# Helical minibinders against a Sphingopyxis OmpA family protein

The surface covered on this OmpA family protein from Sphingopyxis ran from a helix bearing arginines and leucines, across strands with an exposed tryptophan, to the loop at the C-terminus. A 64-residue minibinder lay over it with two helices. Every structure and binding effect described here was computed, and none was measured.

Target sequence: MLESEGFVETGPAWELTISERLLFPVDESALKPDQQERIARLARNLLSVDTLTARVEGHTDSTGTSAYNQALSQARAHAVATPMQANGMRFNPEQIVGRGEAFPLSSNDTAEGRQDNRRVVVIVAPE

Starting binder: MNIYEELPEILLVAYLKIYKLLRKIRDEVEKTSPELAKKADEAMKNLVKAAKAIHKELQKKAKQ

Computed backbone of the complex, before any changes:
């Protein structure tokens, strides 16, 4: 856990939310090439300020089965973490997590809310 | 190339650097200037609040 309490809104921890639409082609878990380069740059920039690790969480909307959403979110979290690791950041397995649909950011009853829910979150803290 | 996609990442890196600098100042001066250490600590709290507020607004703009 990056913060001892695990609750980021009250501490110095930071959540960078990146929309699924930006990161992945429709219904895929492999990063778009330009997004792979973007995540690699992000990792190098984080390392330049002595941020050596992060937590990466994948999230879906409520469309589809929970098992499908769990697997998809886990694969997408790994896809984001991979270029970060390749650039020198270090992750324990529990820091790369698929959350499926369990933690909606917005209502799943609207298209806009479902779009908000389809995301990968990179969580970092000043150590 | 959308600025609202780039700015949150830039803000995050800047935030981390400034936060760590303020913490270093606080820790370095804590024994010799407790008042300056207190000001640095207040600056860190204000930085957290302001940076997160700006980040939230950038996220709203990215959706538009």

Each mutant was compared with the parent sequence, meaning the best design up to that point. All swaps were in the binder, and target residues are labelled as such.

## Around the target's tryptophan and helix

The first mutant combined L11F, Q59M and K63Q, and computed binding went down. In helix 1, F11 lay against target W14 as leucine had. In helix 2, M59 sat closer to target T17, but neutral Q63 gave up the salt bridge to target D116. That loss may have outweighed the added packing, though the swaps were not tested separately.

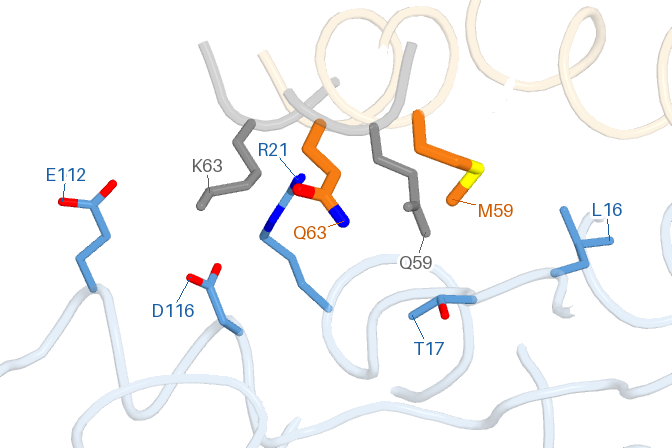
Q59M and K63Q near target T17, R21 and D116, with old side chains gray, new ones orange and target residues blue. The close-ups each come from a single predicted structure, whose polar contacts are dashed; the text counts only contacts that most of the models share.

With Y15W, V48T and A51M, the predicted effect was positive, and this mutant became the parent sequence. W15 traded tyrosine's hydrogen bond to the backbone of target P12 for packing across target P12, W14 and P126. M51 met target W14 from helix 2, while T48 had no lasting contact. Broader nonpolar cover plausibly made up for the backbone hydrogen bonds that binder K52 and H55 lost.

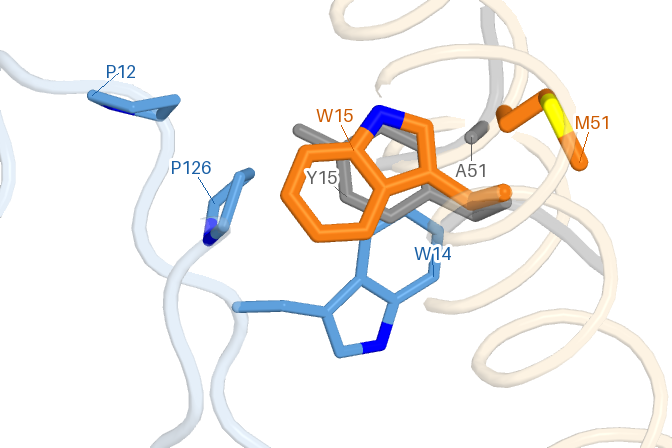
Y15W and A51M beside target P12, W14 and P126.

E9D alone raised computed binding and was carried forward. The shorter acid in helix 1 kept the salt bridge to target R38 and the contact with target L42, but no longer reached target L16. Binder E6 gained a salt bridge to target R41, while E5 came near the like charge of target D34. Aspartate may hold the same charge pair with less flexibility to give up.

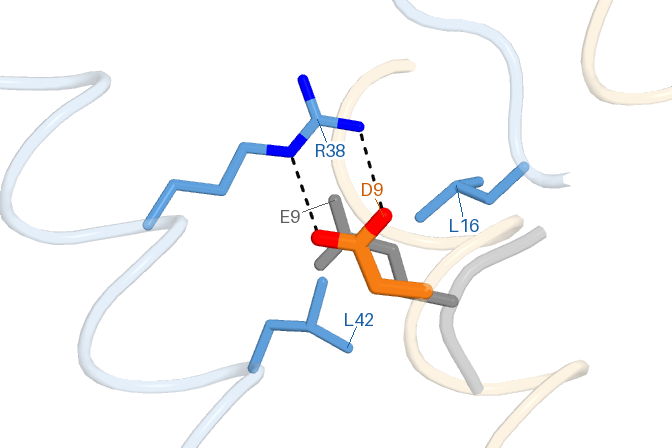
E9D with target L16, R38 and L42.

The predicted effect of L12F was negative. Leucine had filled a nonpolar patch formed by target W14, L16, L46 and V124. Phenylalanine touched target E15 and lost target L46, and binder W15 came off both target prolines. Despite some new packing nearby, the ring seemed to fit less well.

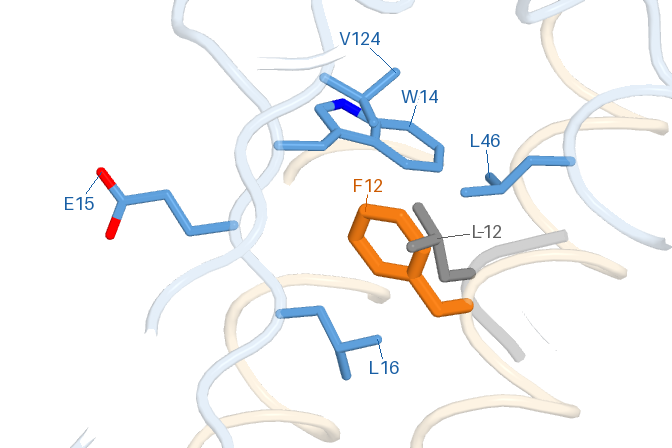
L12F among target W14, E15, L16, L46 and V124.

Computed binding fell sharply for E5D, L12A, W15R and L16F together, and no reliable complex emerged. In the parent sequence, E5 had lain against target L22, and the other three residues had covered the nonpolar stretch from target W14 to V49 and P126. Shrinking, charging and enlarging neighbouring side chains probably spoiled that fit.

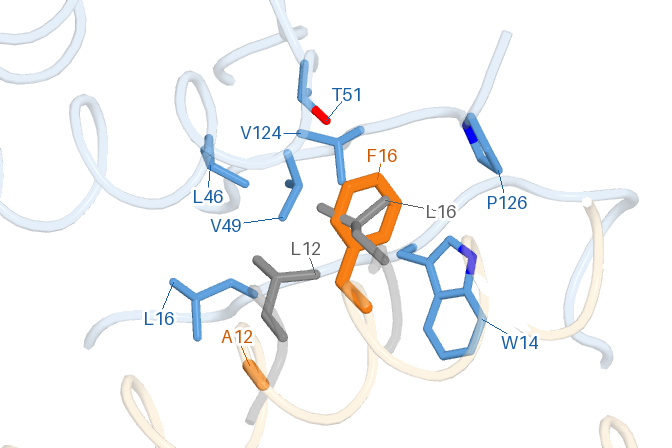
L16F and L12A with target W14, L46, V49, V124 and P126.

## Along the target's terminal loop

W15Y, R23M and Q59E left computed binding essentially unchanged, so the parent sequence stayed. Y15 recovered its hydrogen bond to target P12 at the cost of proline packing. M23 rested against target E127 where arginine had bonded to the backbone, and E59 lost glutamine's bond to the backbone of target T17. Tyrosine therefore appeared tolerable at position 15, although opposing effects could have cancelled.

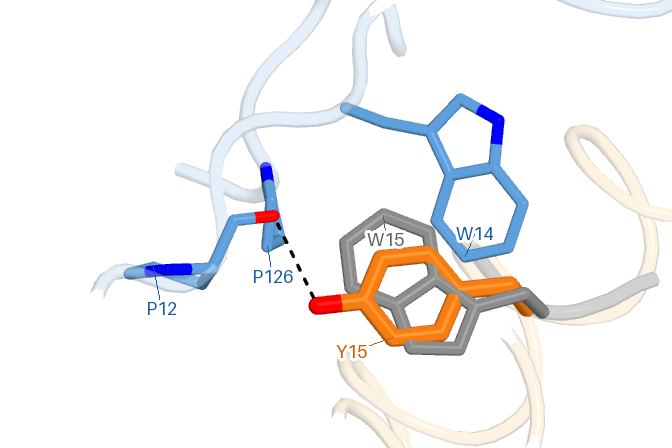
W15Y beside target P12, W14 and P126.

Y19N sent computed binding down. The tyrosine in helix 1 had spanned target P12 and P126, whereas asparagine reached only P126. Binder W15 also lost both prolines, and a new salt bridge from binder K20 to target D50 did not compensate. A small polar group likely covered too little of this surface.

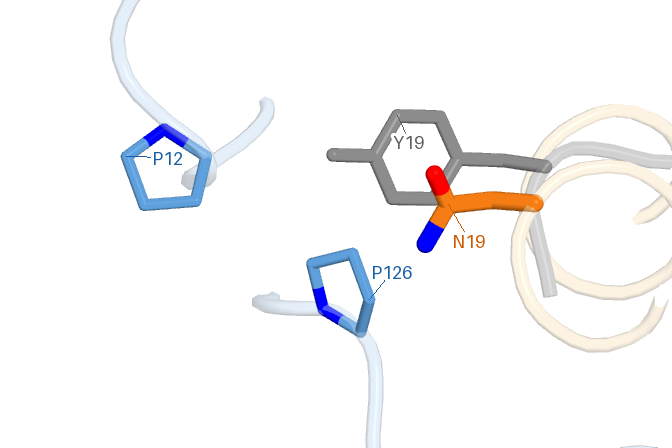
Y19N with target P12 and P126.

For E5Q, K17E, Y19E and R23Y, the predicted effect was strongly negative, with no dependable binding pose. K17 had lain on target V49, Y19 on the prolines, and R23 against target P126 and E127. Adding acids and removing positive charges near target D50 and E127 may have caused repulsion, but no single swap could be blamed.

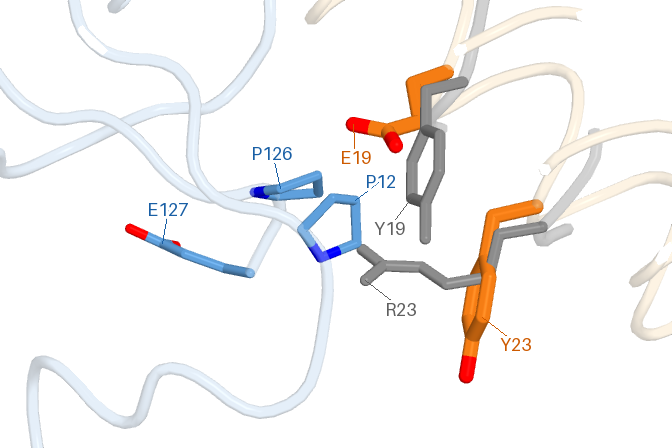
R23Y and Y19E, laid onto the parent sequence's pose, near target P12, P126 and E127.

Computed binding went up with P8A, I10E, L11Q and R23M, all of which were kept. A8 only grazed target L16, E10 made no stable contact, and Q11 still met target W14. M23 exchanged arginine's backbone hydrogen bond for packing along target P126 and E127. At the binder's N-terminus, M1 and E5 gained hydrogen bonds to target D34 and Q35, while E6 lost target R41. Removing proline may have steadied helix 1, though that swap was not isolated.

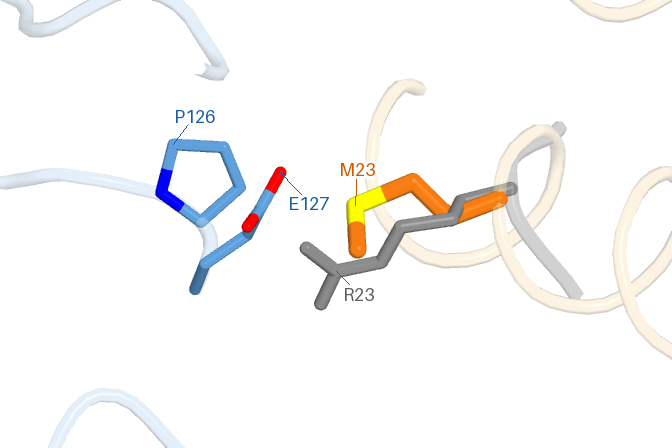
R23M against target P126 and E127.

## The binder's second helix

S33D, N46S, A50S and H55I had a positive predicted effect and gave the next parent sequence. The first three positions stayed clear of the target. I55 gave up histidine's hydrogen bond and packing with target W14 and merely brushed target E15 and L16. Meanwhile, binder L16 and Y19 gained contact with target W14, and V13 with target L46. The gain may have come from this resettling, since the new side chains' own contacts did not explain it.

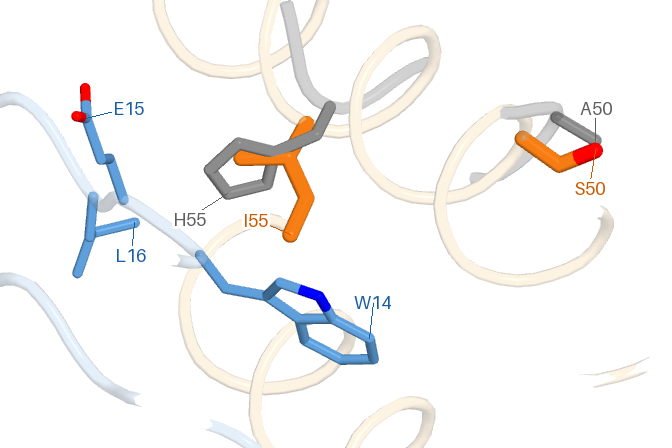
H55I and A50S with target W14, E15 and L16.

I55P lowered computed binding. Neither residue made much target contact, but proline lacks the backbone NH that a helix needs. A distorted helix 2 could explain why binder T48 left target W14, and perhaps why V13 lost target L46 and R26 lost its salt bridge to target E127.

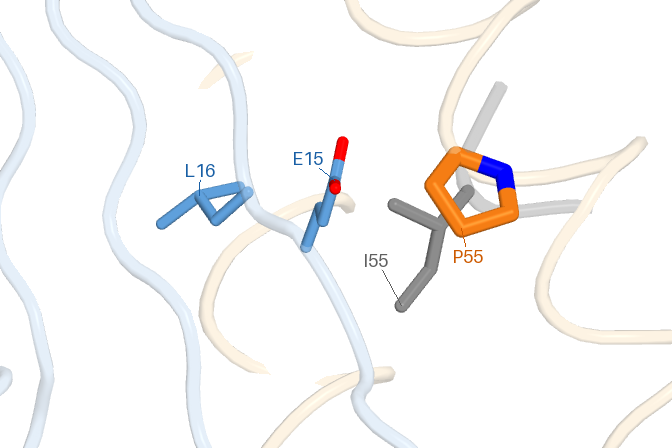
I55P near target E15 and L16.

## Across the target's helix and loops

The small swap V13L had a large negative predicted effect. Valine had nestled against target N45, L46 and V49. Leucine lost V49, while binder D9 came off target L42 and binder L47 and T48 came off target W14. The longer side chain probably pushed the binder out of a close fit.

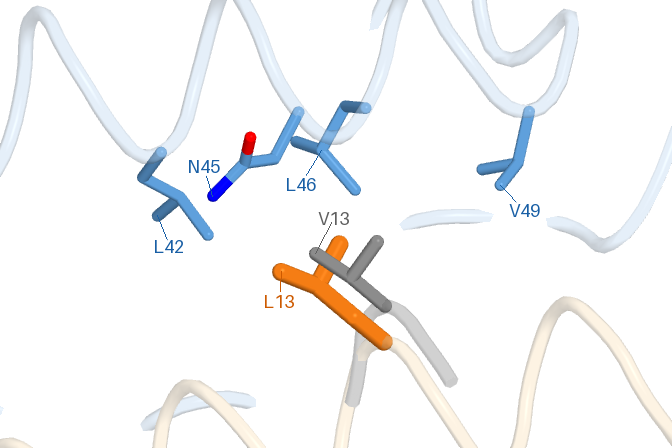
V13L against target L42, N45, L46 and V49.

D9M, K20M and R26H drove computed binding far down, leaving the pose uncertain. D9 and R26 had formed salt bridges with target R38 and E127, and K20 had bonded to the backbone of target P126. The replacements were poorly suited to those roles, so the binder likely lost polar anchors at both ends of helix 1.

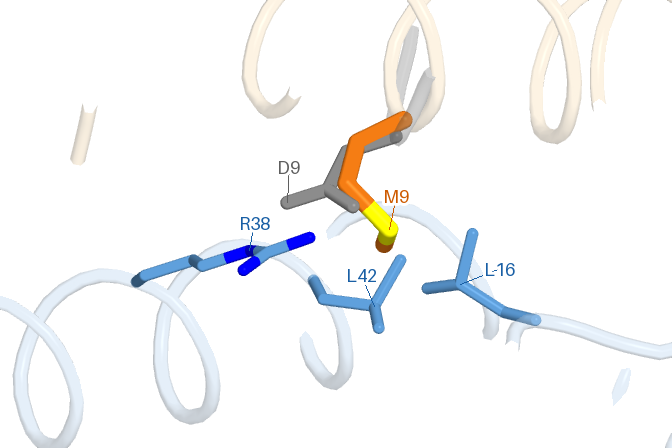
D9M, laid onto the parent sequence's pose, with target L16, R38 and L42.

Computed binding also dropped steeply with E5N, D9E, K63E and Q64N. N5 still touched target R38 but lost glutamate's salt bridge to it, along with the hydrogen bond to target Q35. E9 kept its own bridge to R38, yet this reversed an earlier favorable swap. E63 paired with target R21 in place of D116, and N64 had no regular partner. A weaker hold around target R38 probably contributed.

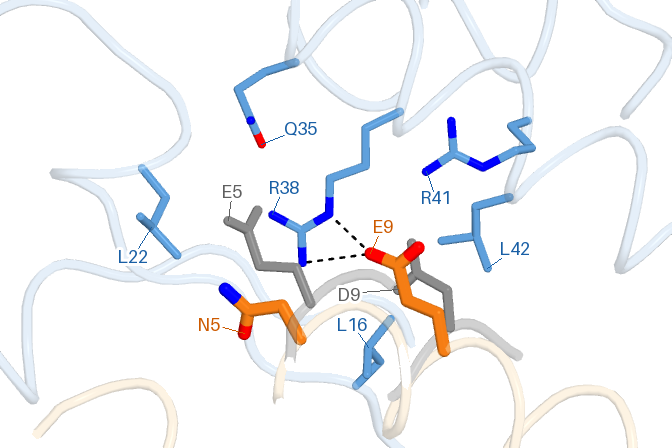
D9E and E5N with target L22, Q35, R38 and L42.

The predicted effect of K20M, L47Y and T48L was heavily negative, and the binder could not be placed reliably. K20 had lain across target V49 and bonded to target P126, while L47 and T48 had bordered target W14. Both mutants carrying K20M lost their pose, which cast suspicion on that swap, but crowding at W14 was also possible.

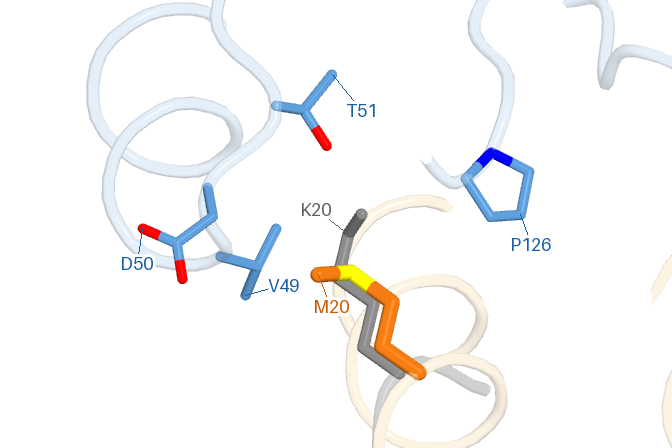
K20M near target V49, D50, T51 and P126.

With M1F, Y19F, M23V and A62K, computed binding went far down and no trustworthy pose was found. M1 had lain on target R38, and A62 had just reached target L22. F19 lacked the hydroxyl that had bonded to target E127, and V23 offered less reach toward that residue. Weaker contact with the terminal loop was one possible cause.

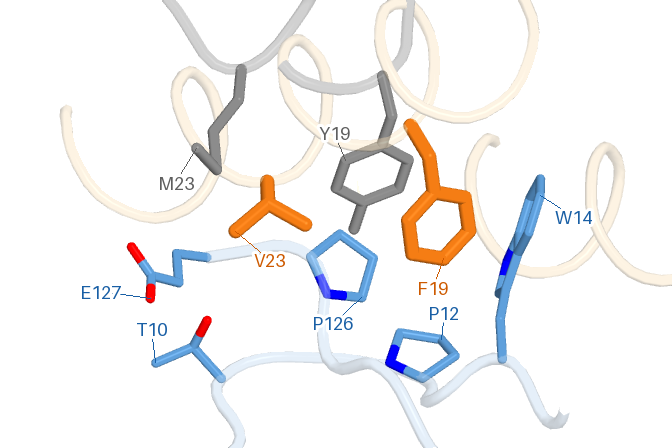
Y19F and M23V with target P12, W14, P126 and E127.

## The whole interface

The best design was the mutant that added S33D, N46S, A50S and H55I, retaining Y15W, V48T, A51M, E9D, P8A, I10E, L11Q and R23M. Its predicted binding was far above that of the starting binder, and its interface was modelled with confidence.

Final binder: MNIYEELADEQLVAWLKIYKLLMKIRDEVEKTDPELAKKADEAMKSLTKSMKAIIKELQKKAKQ

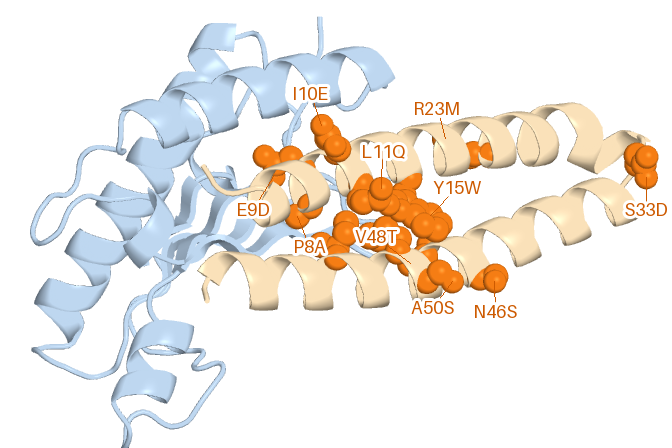
The final complex, with the target pale blue, the binder pale orange and side chains that differ from the start as orange spheres.

The predictions favored a closely fitted nonpolar face on helix 1. Single swaps supported valine over leucine at 13, leucine over phenylalanine at 12, and tyrosine over asparagine at 19. Target W14 was the hub, surrounded by binder L12, W15, L16, Y19, L47, T48 and M51, with tyrosine apparently acceptable at 15.

At the edges, the predictions favored acids facing target R38: aspartate at 9 and, less certainly, glutamate at 5. Evidence from combined swaps also argued for keeping K20 by target P126, R26 by target E127 and K63 by target D116. They disfavored extra bulk at 12 or 13, removal of these charged anchors, and proline at 55 in helix 2.